User: The target is a BrnT family toxin from Pseudomonadota, and the binder is an antibody Fv. Where do they meet?

Target: MKITSHPAKRQATLDNRGLDLDVDGAEAFAGRTLTLADDRHDYGEPRFQTYGFVRGRLVMVVWTPRGEARHVISMRHCHDKEARKVLPYLA

Starting design: VH: QVQLVQSGAEVKKPGASVKVSCKASGYTFTKRSIHWVRQAPGQGLEWMGRIIPKDGETKYAPRLQDRVTMTRDTSTSTVYMELSSLRSEDTAVYYCARNKKFSMAYWGQGTTVTVSS VL: DVVMTQSPLSLPVTLGQPASISCKSSQSFADSVMGKLINWFQQRPGQSPRRLIYEASNRDSGVPDRFSGSGSGTDFTLKISRVEAEDVGVYYCMQHLEYPYTFGQGTRLEIK

Backbone model:
């Protein structure tokens, strides 16, 4: 799976959250996942939310397709309430 | 219910410009992008671009990028598509369409633009 | 640009018989999530296009259950289980995988 991100966003997310959009994104996508279409807003392009694990913690990854690549836009850890809702659906 | 109502048919000479309007109703105008798609006589569909009405951000098909401009007026819930330096191959029906579920869910009635000398 | 190639371009069908339309992409929809970025439209004579199928296999509101979409990778199919007279028109697939968004060239369905 090819992964890309904006370099400034990658660095900011690493600095502010301890998450690397490329490296940790690859880990999040490689295991058990749940992916939902993100139609909450119209971003002008398709967006998806993928729940997956990074270093044993659940994260939510926002990404958009760019050809065959997943372009990672953002990533965050999930709070306990959110995790309880989504964990049963990871496959 | 969602409606997209377009301006009427246009006849233009080569080298002129045309500006087609698309008035939206039945939803919160700023929440969904509007796409423009054209269809030359007897031909298929060609995506021209889209506008996000909230901030006016646009994305255009590269083939048309130098000649197409999309704008919106939030006070009238209307988007506009302007195509300049018209050629005979720009003769087509022009459609506006509103996005939902990552594609064009609701379509206007179409506007025929004829470019002839 | 992603090229979407439809076959056949002309599809004469006897009323009540099945129809199948193929759409092939020049670029792979790399997994089951990206495979949802294909849509099908119907254009009846003299009308605007109408979305039939979104996310590869979901019927839009008011679309009869005789229409179904499937496929993965580069190969996608629209099927009509029993063609009715109202199904006459041109069918387009469309990719939403990357800009510029592109349609297949269309398949004209006729009753023979």
């Amino acid at each position: 799976m090819k992964i890309t991100s904006h370099p400034a966003k990658r660095q900011a997310t690493l600095d502010n959250r301890g998450l690397d959009l490329d490296v940790d994104g690859a880990e999040a996508f490689a295991g058990r996942t749940l992916t939902l279409a993100d139609d909450r807003h119209d971003y002008g392009e398709p967006r998806f939310q993928t729940y997956g694990f990074v270093r044993g913690r659940l994260v939510m990854v926002v990404w958009t397709p760019r050809g065959e690549a997943r372009h990672v836009i953002s990533m965050r850890h999930c709070h306990d309430k959110e995790a309880r809702k989504v964990l049963p659906y990871l496959a | 219910q969602v409606q997209l109502v377009q301006s009427g048919a246009e006849v233009k000479k080569p080298g002129a410009s045309v500006k087609v309007s698309c008035k939206a109703s039945g939803y919160t105008f700023t929440k969904r992008s509007i796409h423009w798609v054209r269809q030359a006589p007897g031909q298929g569909l060609e995506w021209m671009g889209r506008i996000i009405p909230k901030d006016g951000e646009t994305k255009y098909a590269p083939r048309l990028q130098d000649r197409v401009t999309m704008t919106r007026d939030t006070s009238t819930s209307t988007v506009y598509m302007e195509l300049s330096s018209l050629r005979s191959e720009d003769t087509a029906v022009y459609y506006c369409a509103r996005n939902k579920k990552f594609s064009m869910a609701y379509w206007g009635q179409g506007t025929t633009v004829t470019v002839s000398s | 640009d992603v090229v979407m190639t439809q076959s056949p371009l002309s599809l004469p069908v006897t009323l009540g018989q099945p129809a199948s339309i193929s759409c092939k992409s020049s670029q792979s929809f790399a997994d089951s999530v990206m495979g949802k970025l294909i849509n099908w439209f119907q254009q009846r004579p003299g009308q605007s296009p109408r979305r039939l199928i979104y996310e590869a296999s979901n019927r839009d509101s008011g679309v009869p259950d005789r229409f179904s979409g499937s496929g993965s990778g580069t190969d996608f199919t629209l099927k009509i289980s029993r063609v009715e007279a109202e199904d006459v028109g041109v069918y387009y697939c469309m990719q939403h995988l990357e800009y510029p968004y592109t349609f297949g060239q269309g398949t004209r369905l006729e009753i023979k």

Model: The site includes a hydrophobic patch around Pro46, Phe48, Trp63 and Pro65, an acidic loop around Asp42, and a turn at Gly67 and Glu68. All structures and binding effects here are computed, not measured. Antibody residues carry HC or LC, for heavy or light chain, and are numbered sequentially along each chain; unlabelled residues are the target's. The parent is the best design so far.

User: The opening round changes HC arginine 32 to tyrosine, LC valine 33 to proline and LC tyrosine 99 to tryptophan. The arginine salt-bridges Asp39, the valine contacts Thr35, Phe48 and Trp63, and the original tyrosine hydrogen-bonds to Gly44's backbone. Is binding up, down or flat?

Model: Down, by prediction. No reliable pose emerges, and the three effects cannot be separated.

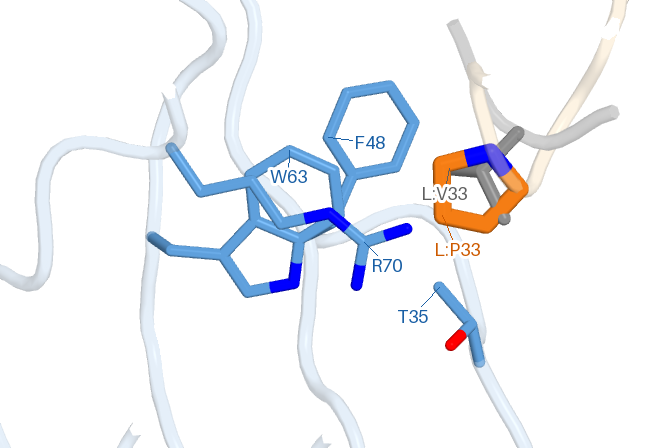
LC valine 33 to proline, old side chain gray and new orange, with target Thr35, Phe48 and Trp63 in blue. Throughout, dashed lines are the polar contacts of just the one model drawn; some don't hold up in repeat predictions, and the text doesn't count them.

User: LC Leu37 rests against Pro46, Phe48 and Pro65. How does LC leucine 37 to threonine stack up against the parent?

Model: Behind it in predicted binding. The geometry is uncertain, but a shorter, polar side chain probably covers this hydrophobic patch poorly.

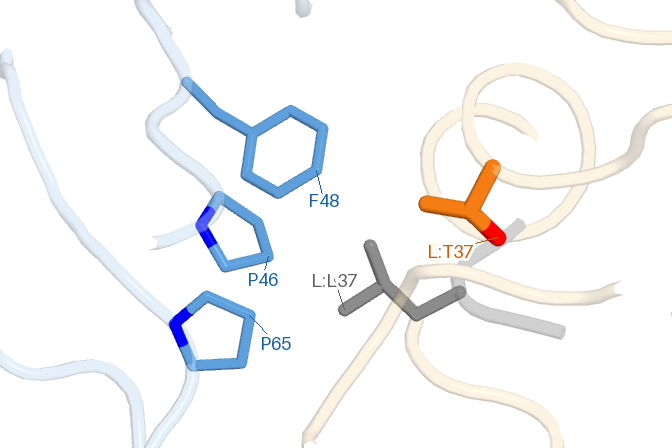
LC leucine 37 to threonine beside target Pro46, Phe48 and Pro65.

User: What is your verdict on HC asparagine 99 to aspartate, LC valine 33 to proline and LC methionine 34 to alanine: help, hindrance or neither? The asparagine hydrogen-bonds to Asp42, the valine sits on the patch, and the methionine contacts Trp63 and Glu68 through Arg70.

Model: A large predicted hindrance, with no dependable pose. Aspartate may repel Asp42, and alanine may give up packing.

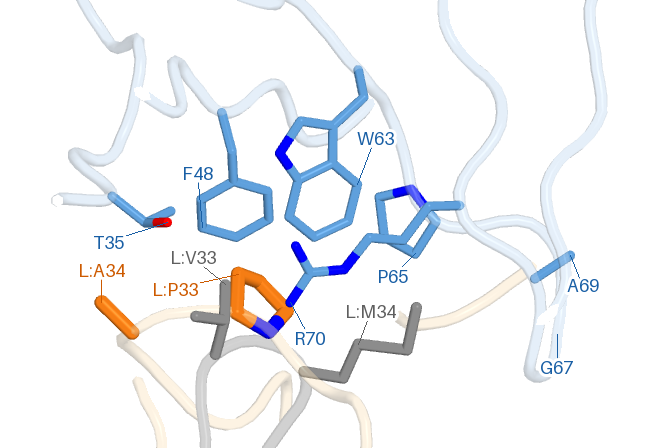
LC methionine 34 to alanine and valine 33 to proline, overlaid on the earlier pose near target Phe48, Trp63 and Arg70.

User: HC Phe102 contacts Ala37, Asp38, Pro46 and Phe48. Briefly: what of HC phenylalanine 102 to methionine, with HC arginine 32 to tyrosine at Asp39 and LC methionine 34 to leucine at Trp63?

Model: Together they impair predicted binding. The complex is too uncertain to show why.

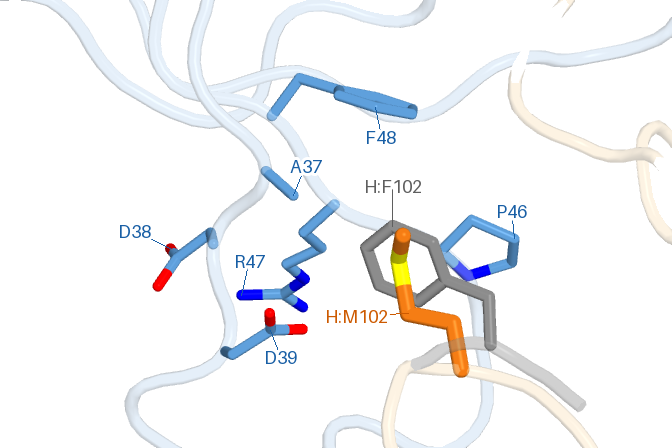
HC phenylalanine 102 to methionine near target Ala37, Pro46 and Phe48.

User: Take HC serine 33 to lysine, HC phenylalanine 102 to leucine and LC tyrosine 101 to histidine. The serine hydrogen-bonds to Asp42, the phenylalanine lies on the patch, and the tyrosine grazes Gly44 through Pro46. Up, down or flat?

Model: Predicted binding is down. The new contacts are unresolved, though losing serine's compact fit against Asp42 could contribute.

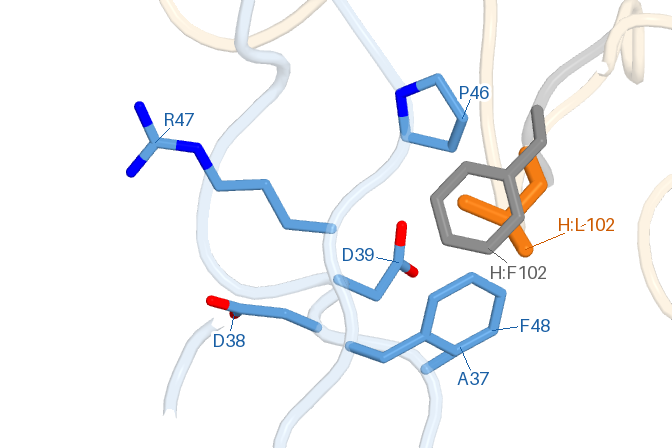
HC phenylalanine 102 to leucine near target Ala37, Pro46 and Phe48.

User: How does HC lysine 101 to arginine plus LC valine 33 to proline compare with the parent? The lysine brushes Asp39, and the valine meets Thr35, Phe48 and Trp63.

Model: Behind it in modelled binding, without a trustworthy pose to explain the drop. The starting design remains the parent.

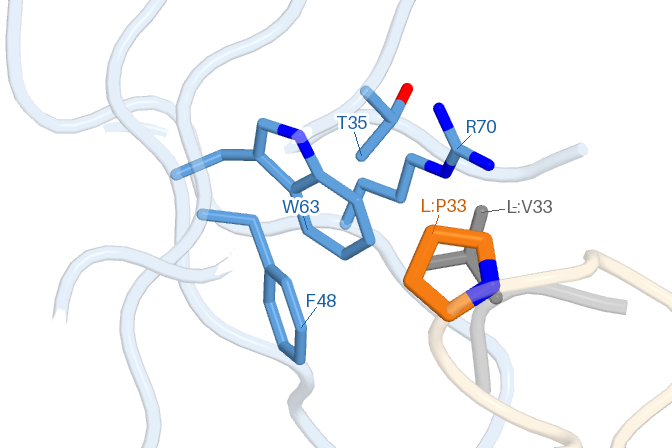
LC valine 33 to proline beside target Thr35, Phe48 and Trp63.

User: Help, hindrance or neither: HC phenylalanine 102 to methionine with LC lysine 36 to arginine? The phenylalanine covers Ala37, Asp38, Pro46 and Phe48, while the lysine has no consistent partner.

Model: A predicted help, and both mutations carry forward. HC Met102 keeps those contacts except Asp38, and LC Arg36 hydrogen-bonds to Thr35's backbone. Elsewhere, LC Met34 leaves Arg70 and LC Glu98 loses its bond to Gly67. Flexible packing or the added hydrogen bond may outweigh those losses, but neither mutation is isolated.

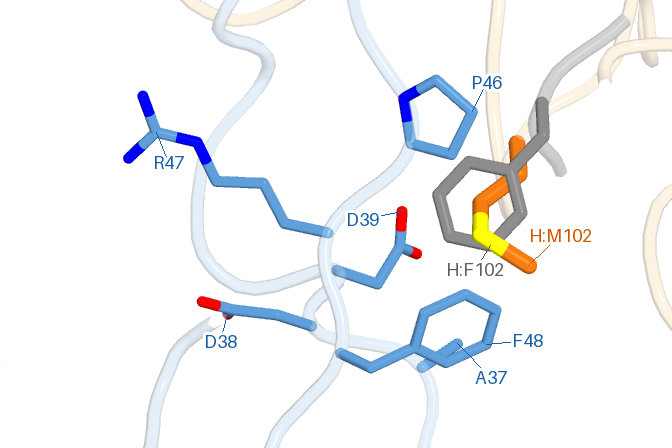
HC phenylalanine 102 to methionine near target Ala37, Asp38, Pro46 and Phe48.

User: Briefly: LC valine 33 to proline, LC methionine 34 to lysine and LC glutamate 98 to aspartate? In this parent, the valine contacts Thr35, Phe48 and Trp63, the methionine touches Pro65, and the glutamate has no lasting contact.

Model: They improve predicted binding, and all three join the parent. LC Pro33 keeps valine's partners. LC Lys34 lies against Trp63 and Pro65 and hydrogen-bonds to the backbones of Gly67, Glu68 and Ala69. LC Asp98 contacts Arg66 and bonds to Gly67's backbone. The backbones of LC Ser28 and LC Leu97 also bond to the turn, while the HC gives up bonds to Asp39.

Lysine plausibly suits this spot because its carbon chain covers hydrophobic surface while its amine reaches backbone carbonyls, though the credit belongs to the whole set.

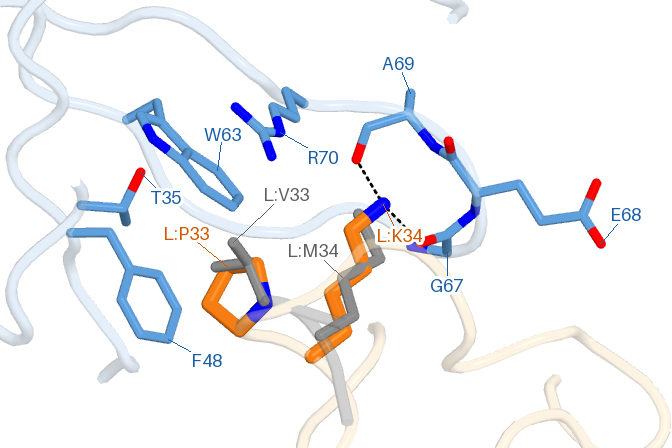
LC methionine 34 to lysine and valine 33 to proline near target Trp63, Gly67, Glu68 and Ala69.

User: LC Ser28 now bonds to Glu68 through its own backbone. Up, down or flat after LC serine 28 to arginine?

Model: Sharply down in the prediction, with no credible pose. A backbone bond does not explain this side-chain preference, but arginine's bulk may disturb the antibody loop despite the opposite charge nearby.

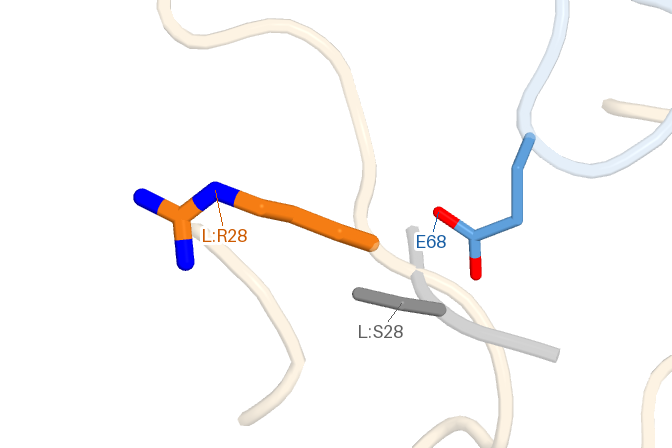
LC serine 28 to arginine beside target Glu68.

User: LC Tyr99 hydrogen-bonds to Glu45 and Gly44's backbone. How does LC tyrosine 99 to tryptophan stack up?

Model: Ahead on predicted binding, so it becomes the parent. Tryptophan trades those bonds for packing against Glu45 and Arg66, and HC Asn99 loses some contact with Asp42. The broader ring probably covers the carbon portions of those charged side chains. This mutation also belongs to the opening round's losing set, so a group's result need not apply to each member.

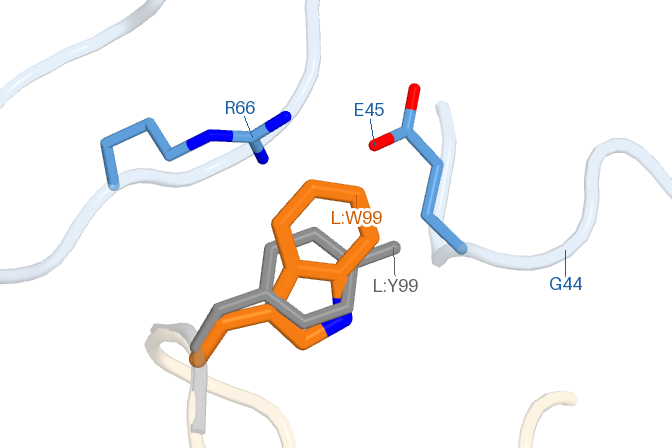
LC tyrosine 99 to tryptophan near target Gly44, Glu45 and Arg66.

User: Your verdict on HC serine 33 to glutamate with LC tyrosine 101 to aspartate? The serine bonds to Asp42, and the tyrosine skims Gly44 through Pro46.

Model: A large hindrance to predicted binding. HC Glu33 bonds to Gly44's backbone but puts negative charge beside Asp42, and LC Asp101 makes no stable contact. HC Arg32 gains salt bridges, while LC bonds to Glu68 disappear. Repulsion from the acidic loop is a likely cause.

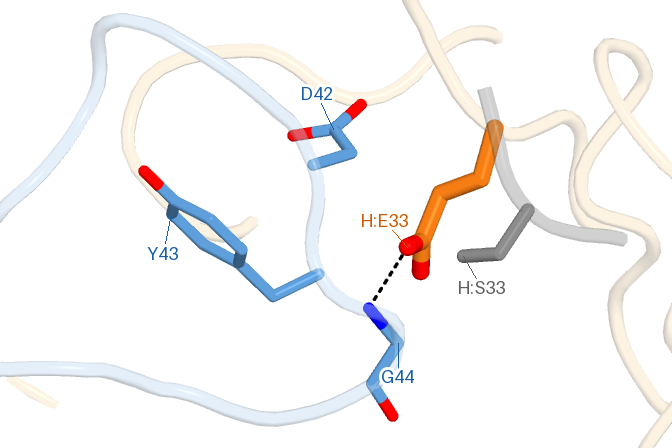
HC serine 33 to glutamate near target Asp42, Tyr43 and Gly44.

User: Briefly: HC arginine 32 to serine with LC aspartate 98 to serine? The arginine now only brushes Asp42, whereas the aspartate engages Arg66 and Gly67.

Model: The pair impairs predicted binding. HC Ser32 remains marginal, LC Ser98 disengages, and LC Ser28 and LC Leu97 lose their bonds to the turn. Loosening there may outweigh the contacts LC Arg36 gains with Thr35 and Phe48.

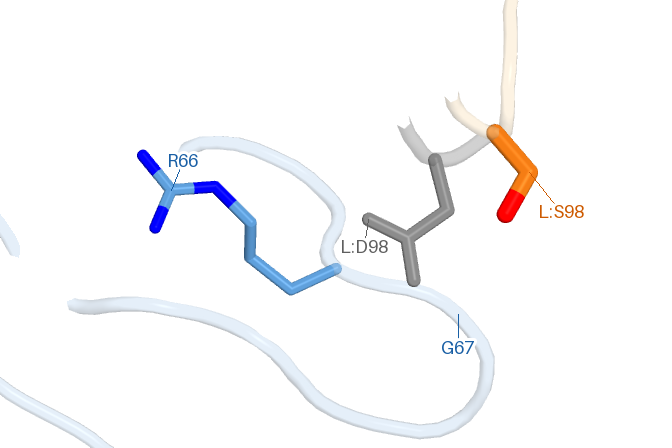
LC aspartate 98 to serine beside target Arg66 and Gly67.

User: LC Pro33 nestles against Thr35, Phe48 and Trp63. Up, down or flat after LC proline 33 to tyrosine?

Model: Predicted binding is far down. Tyrosine reaches Phe48, Trp63 and Pro65, but LC Lys34 loses its packing on the latter two, and LC Ser28 releases Glu68. The large ring seems to displace its neighbour, and renewed HC bonds to Asp39 do not compensate.

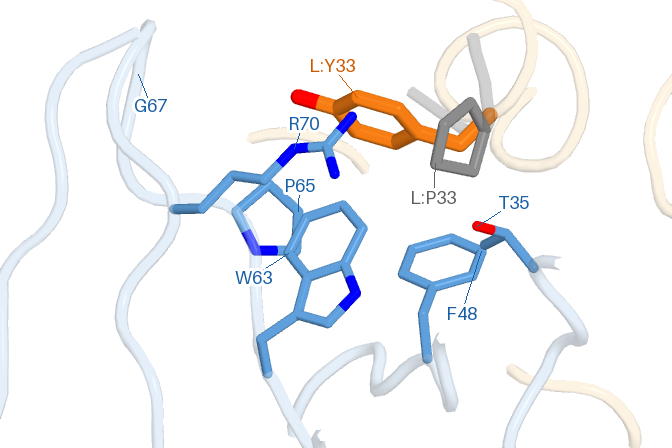
LC proline 33 to tyrosine near target Thr35, Phe48, Trp63 and Pro65.

User: How do LC asparagine 58 to lysine, LC histidine 96 to serine and LC tryptophan 99 to tyrosine compare with the parent? The asparagine has no regular partner, the histidine grazes Pro46 and Pro65, and the tryptophan covers Glu45 and Arg66.

Model: Far behind in computed binding. LC Lys58 stays unengaged, LC Ser96 only brushes Pro46, and LC Tyr99 bonds to Gly44 again. The HC gains salt bridges to Asp39 but loses packing on Gly44. Removing tryptophan probably contributes, given its earlier benefit alone.

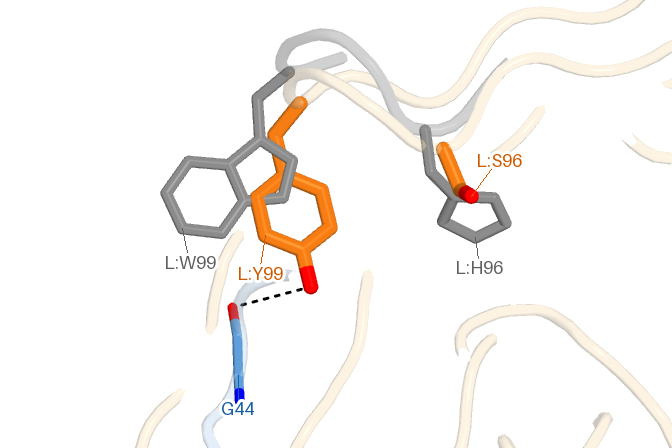
LC tryptophan 99 to tyrosine and histidine 96 to serine near target Gly44, with the old binder overlaid on the new pose.

User: Help, hindrance or neither: HC methionine 102 to tryptophan with LC arginine 36 to leucine? The methionine rests on Pro46 and Phe48, and the arginine now lightly touches Ala37 and Phe48.

Model: A large predicted hindrance. LC Leu36 settles against Phe48, while HC Trp102 lies toward the acidic loop, contacting Asp39, Asp42, Tyr43, Glu45 and Pro46. LC Ser28 loses Glu68 and LC Lys34 loses Trp63, suggesting a shifted fit.

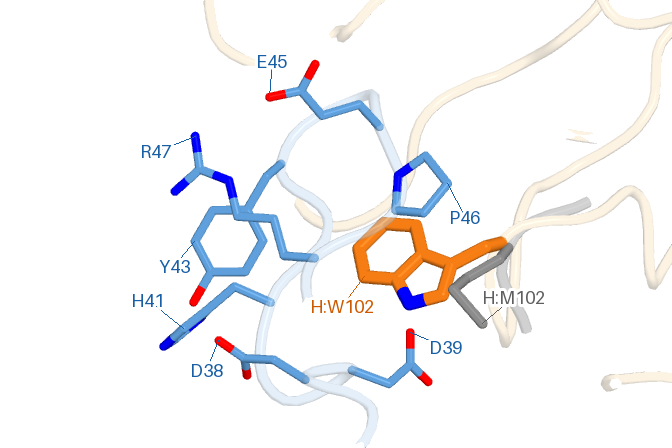
HC methionine 102 to tryptophan near target Asp39, Tyr43, Glu45 and Pro46.

User: Briefly: HC methionine 102 to tryptophan alone, starting from the same Pro46 and Phe48 contacts?

Model: No appreciable effect on predicted binding, so the parent stays. Tryptophan keeps both contacts and adds Ala37. The ring is evidently tolerated, which points to LC arginine 36 to leucine, alone or in combination, as the previous round's problem.

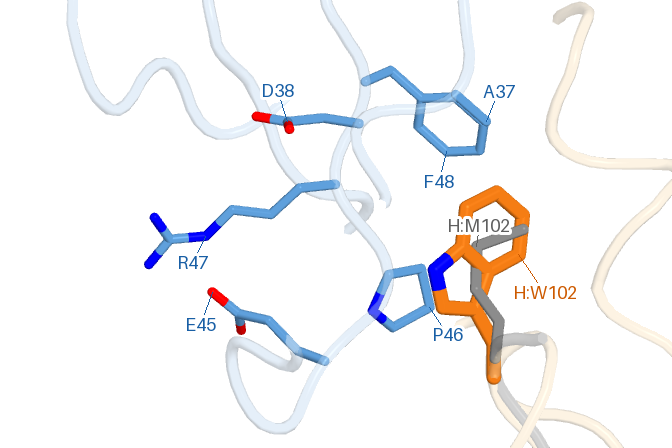
HC methionine 102 to tryptophan near target Ala37, Pro46 and Phe48.

User: Up, down or flat after LC leucine 37 to tyrosine and LC tyrosine 101 to threonine? The leucine contacts Pro46, Phe48 and Pro65, and the original tyrosine skims Gly44 through Pro46.

Model: Steeply down by prediction, with no reliable pose. A larger ring may crowd the patch, or LC Tyr101 may matter more than its light contacts suggest.

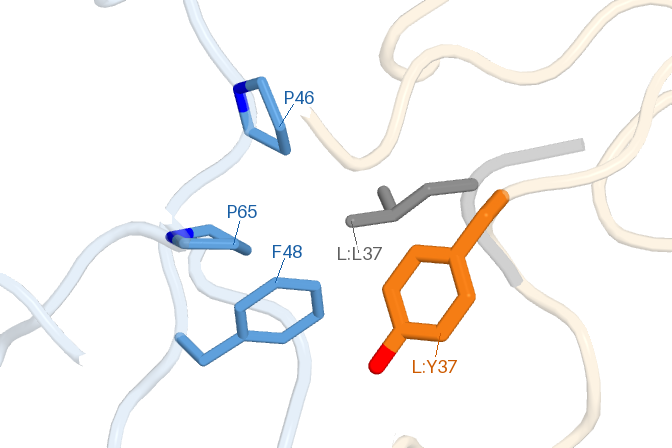
LC leucine 37 to tyrosine beside target Pro46, Phe48 and Pro65.

User: Which design comes out best?

Model: The one with HC Met102 and LC Pro33, LC Lys34, LC Arg36, LC Asp98 and LC Trp99. Its predicted binding is far better than the starting design's, with moderate confidence in the interface.

Final design: VH: QVQLVQSGAEVKKPGASVKVSCKASGYTFTKRSIHWVRQAPGQGLEWMGRIIPKDGETKYAPRLQDRVTMTRDTSTSTVYMELSSLRSEDTAVYYCARNKKMSMAYWGQGTTVTVSS VL: DVVMTQSPLSLPVTLGQPASISCKSSQSFADSPKGRLINWFQQRPGQSPRRLIYEASNRDSGVPDRFSGSGSGTDFTLKISRVEAEDVGVYYCMQHLDWPYTFGQGTRLEIK

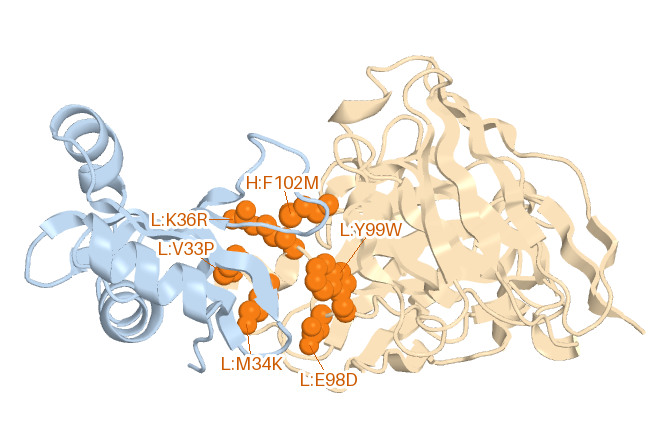
The final complex, target pale blue and binder pale orange, with side chains that differ from the start as orange spheres.

User: What does this target want from a binder?

Model: The predictions favor well-sized hydrophobic groups on the patch around Phe48 and Trp63: compact LC Pro33, aliphatic LC Leu37, and methionine or tryptophan at HC 102. At the Gly67 turn they favor hydrogen bonds, from LC Lys34, LC Asp98 and the backbones of LC Ser28 and LC Leu97. LC Trp99 supplies a broad ring against Glu45 and Arg66, the only gain traced to a single mutation. Along the acidic loop, small neutral HC Ser33 and HC Asn99 hold Asp42, while HC Arg50 and HC Ile52 meet Gly44. LC Asp31 pairs with Arg70, whereas salt bridges to Asp39 appear dispensable.

The predictions disfavor arginine at LC 28, tyrosine at LC 33 and threonine at LC 37. Less directly, since the evidence comes from combined mutations, they argue against acids facing Asp42 and against replacing LC Arg36 or LC Tyr101.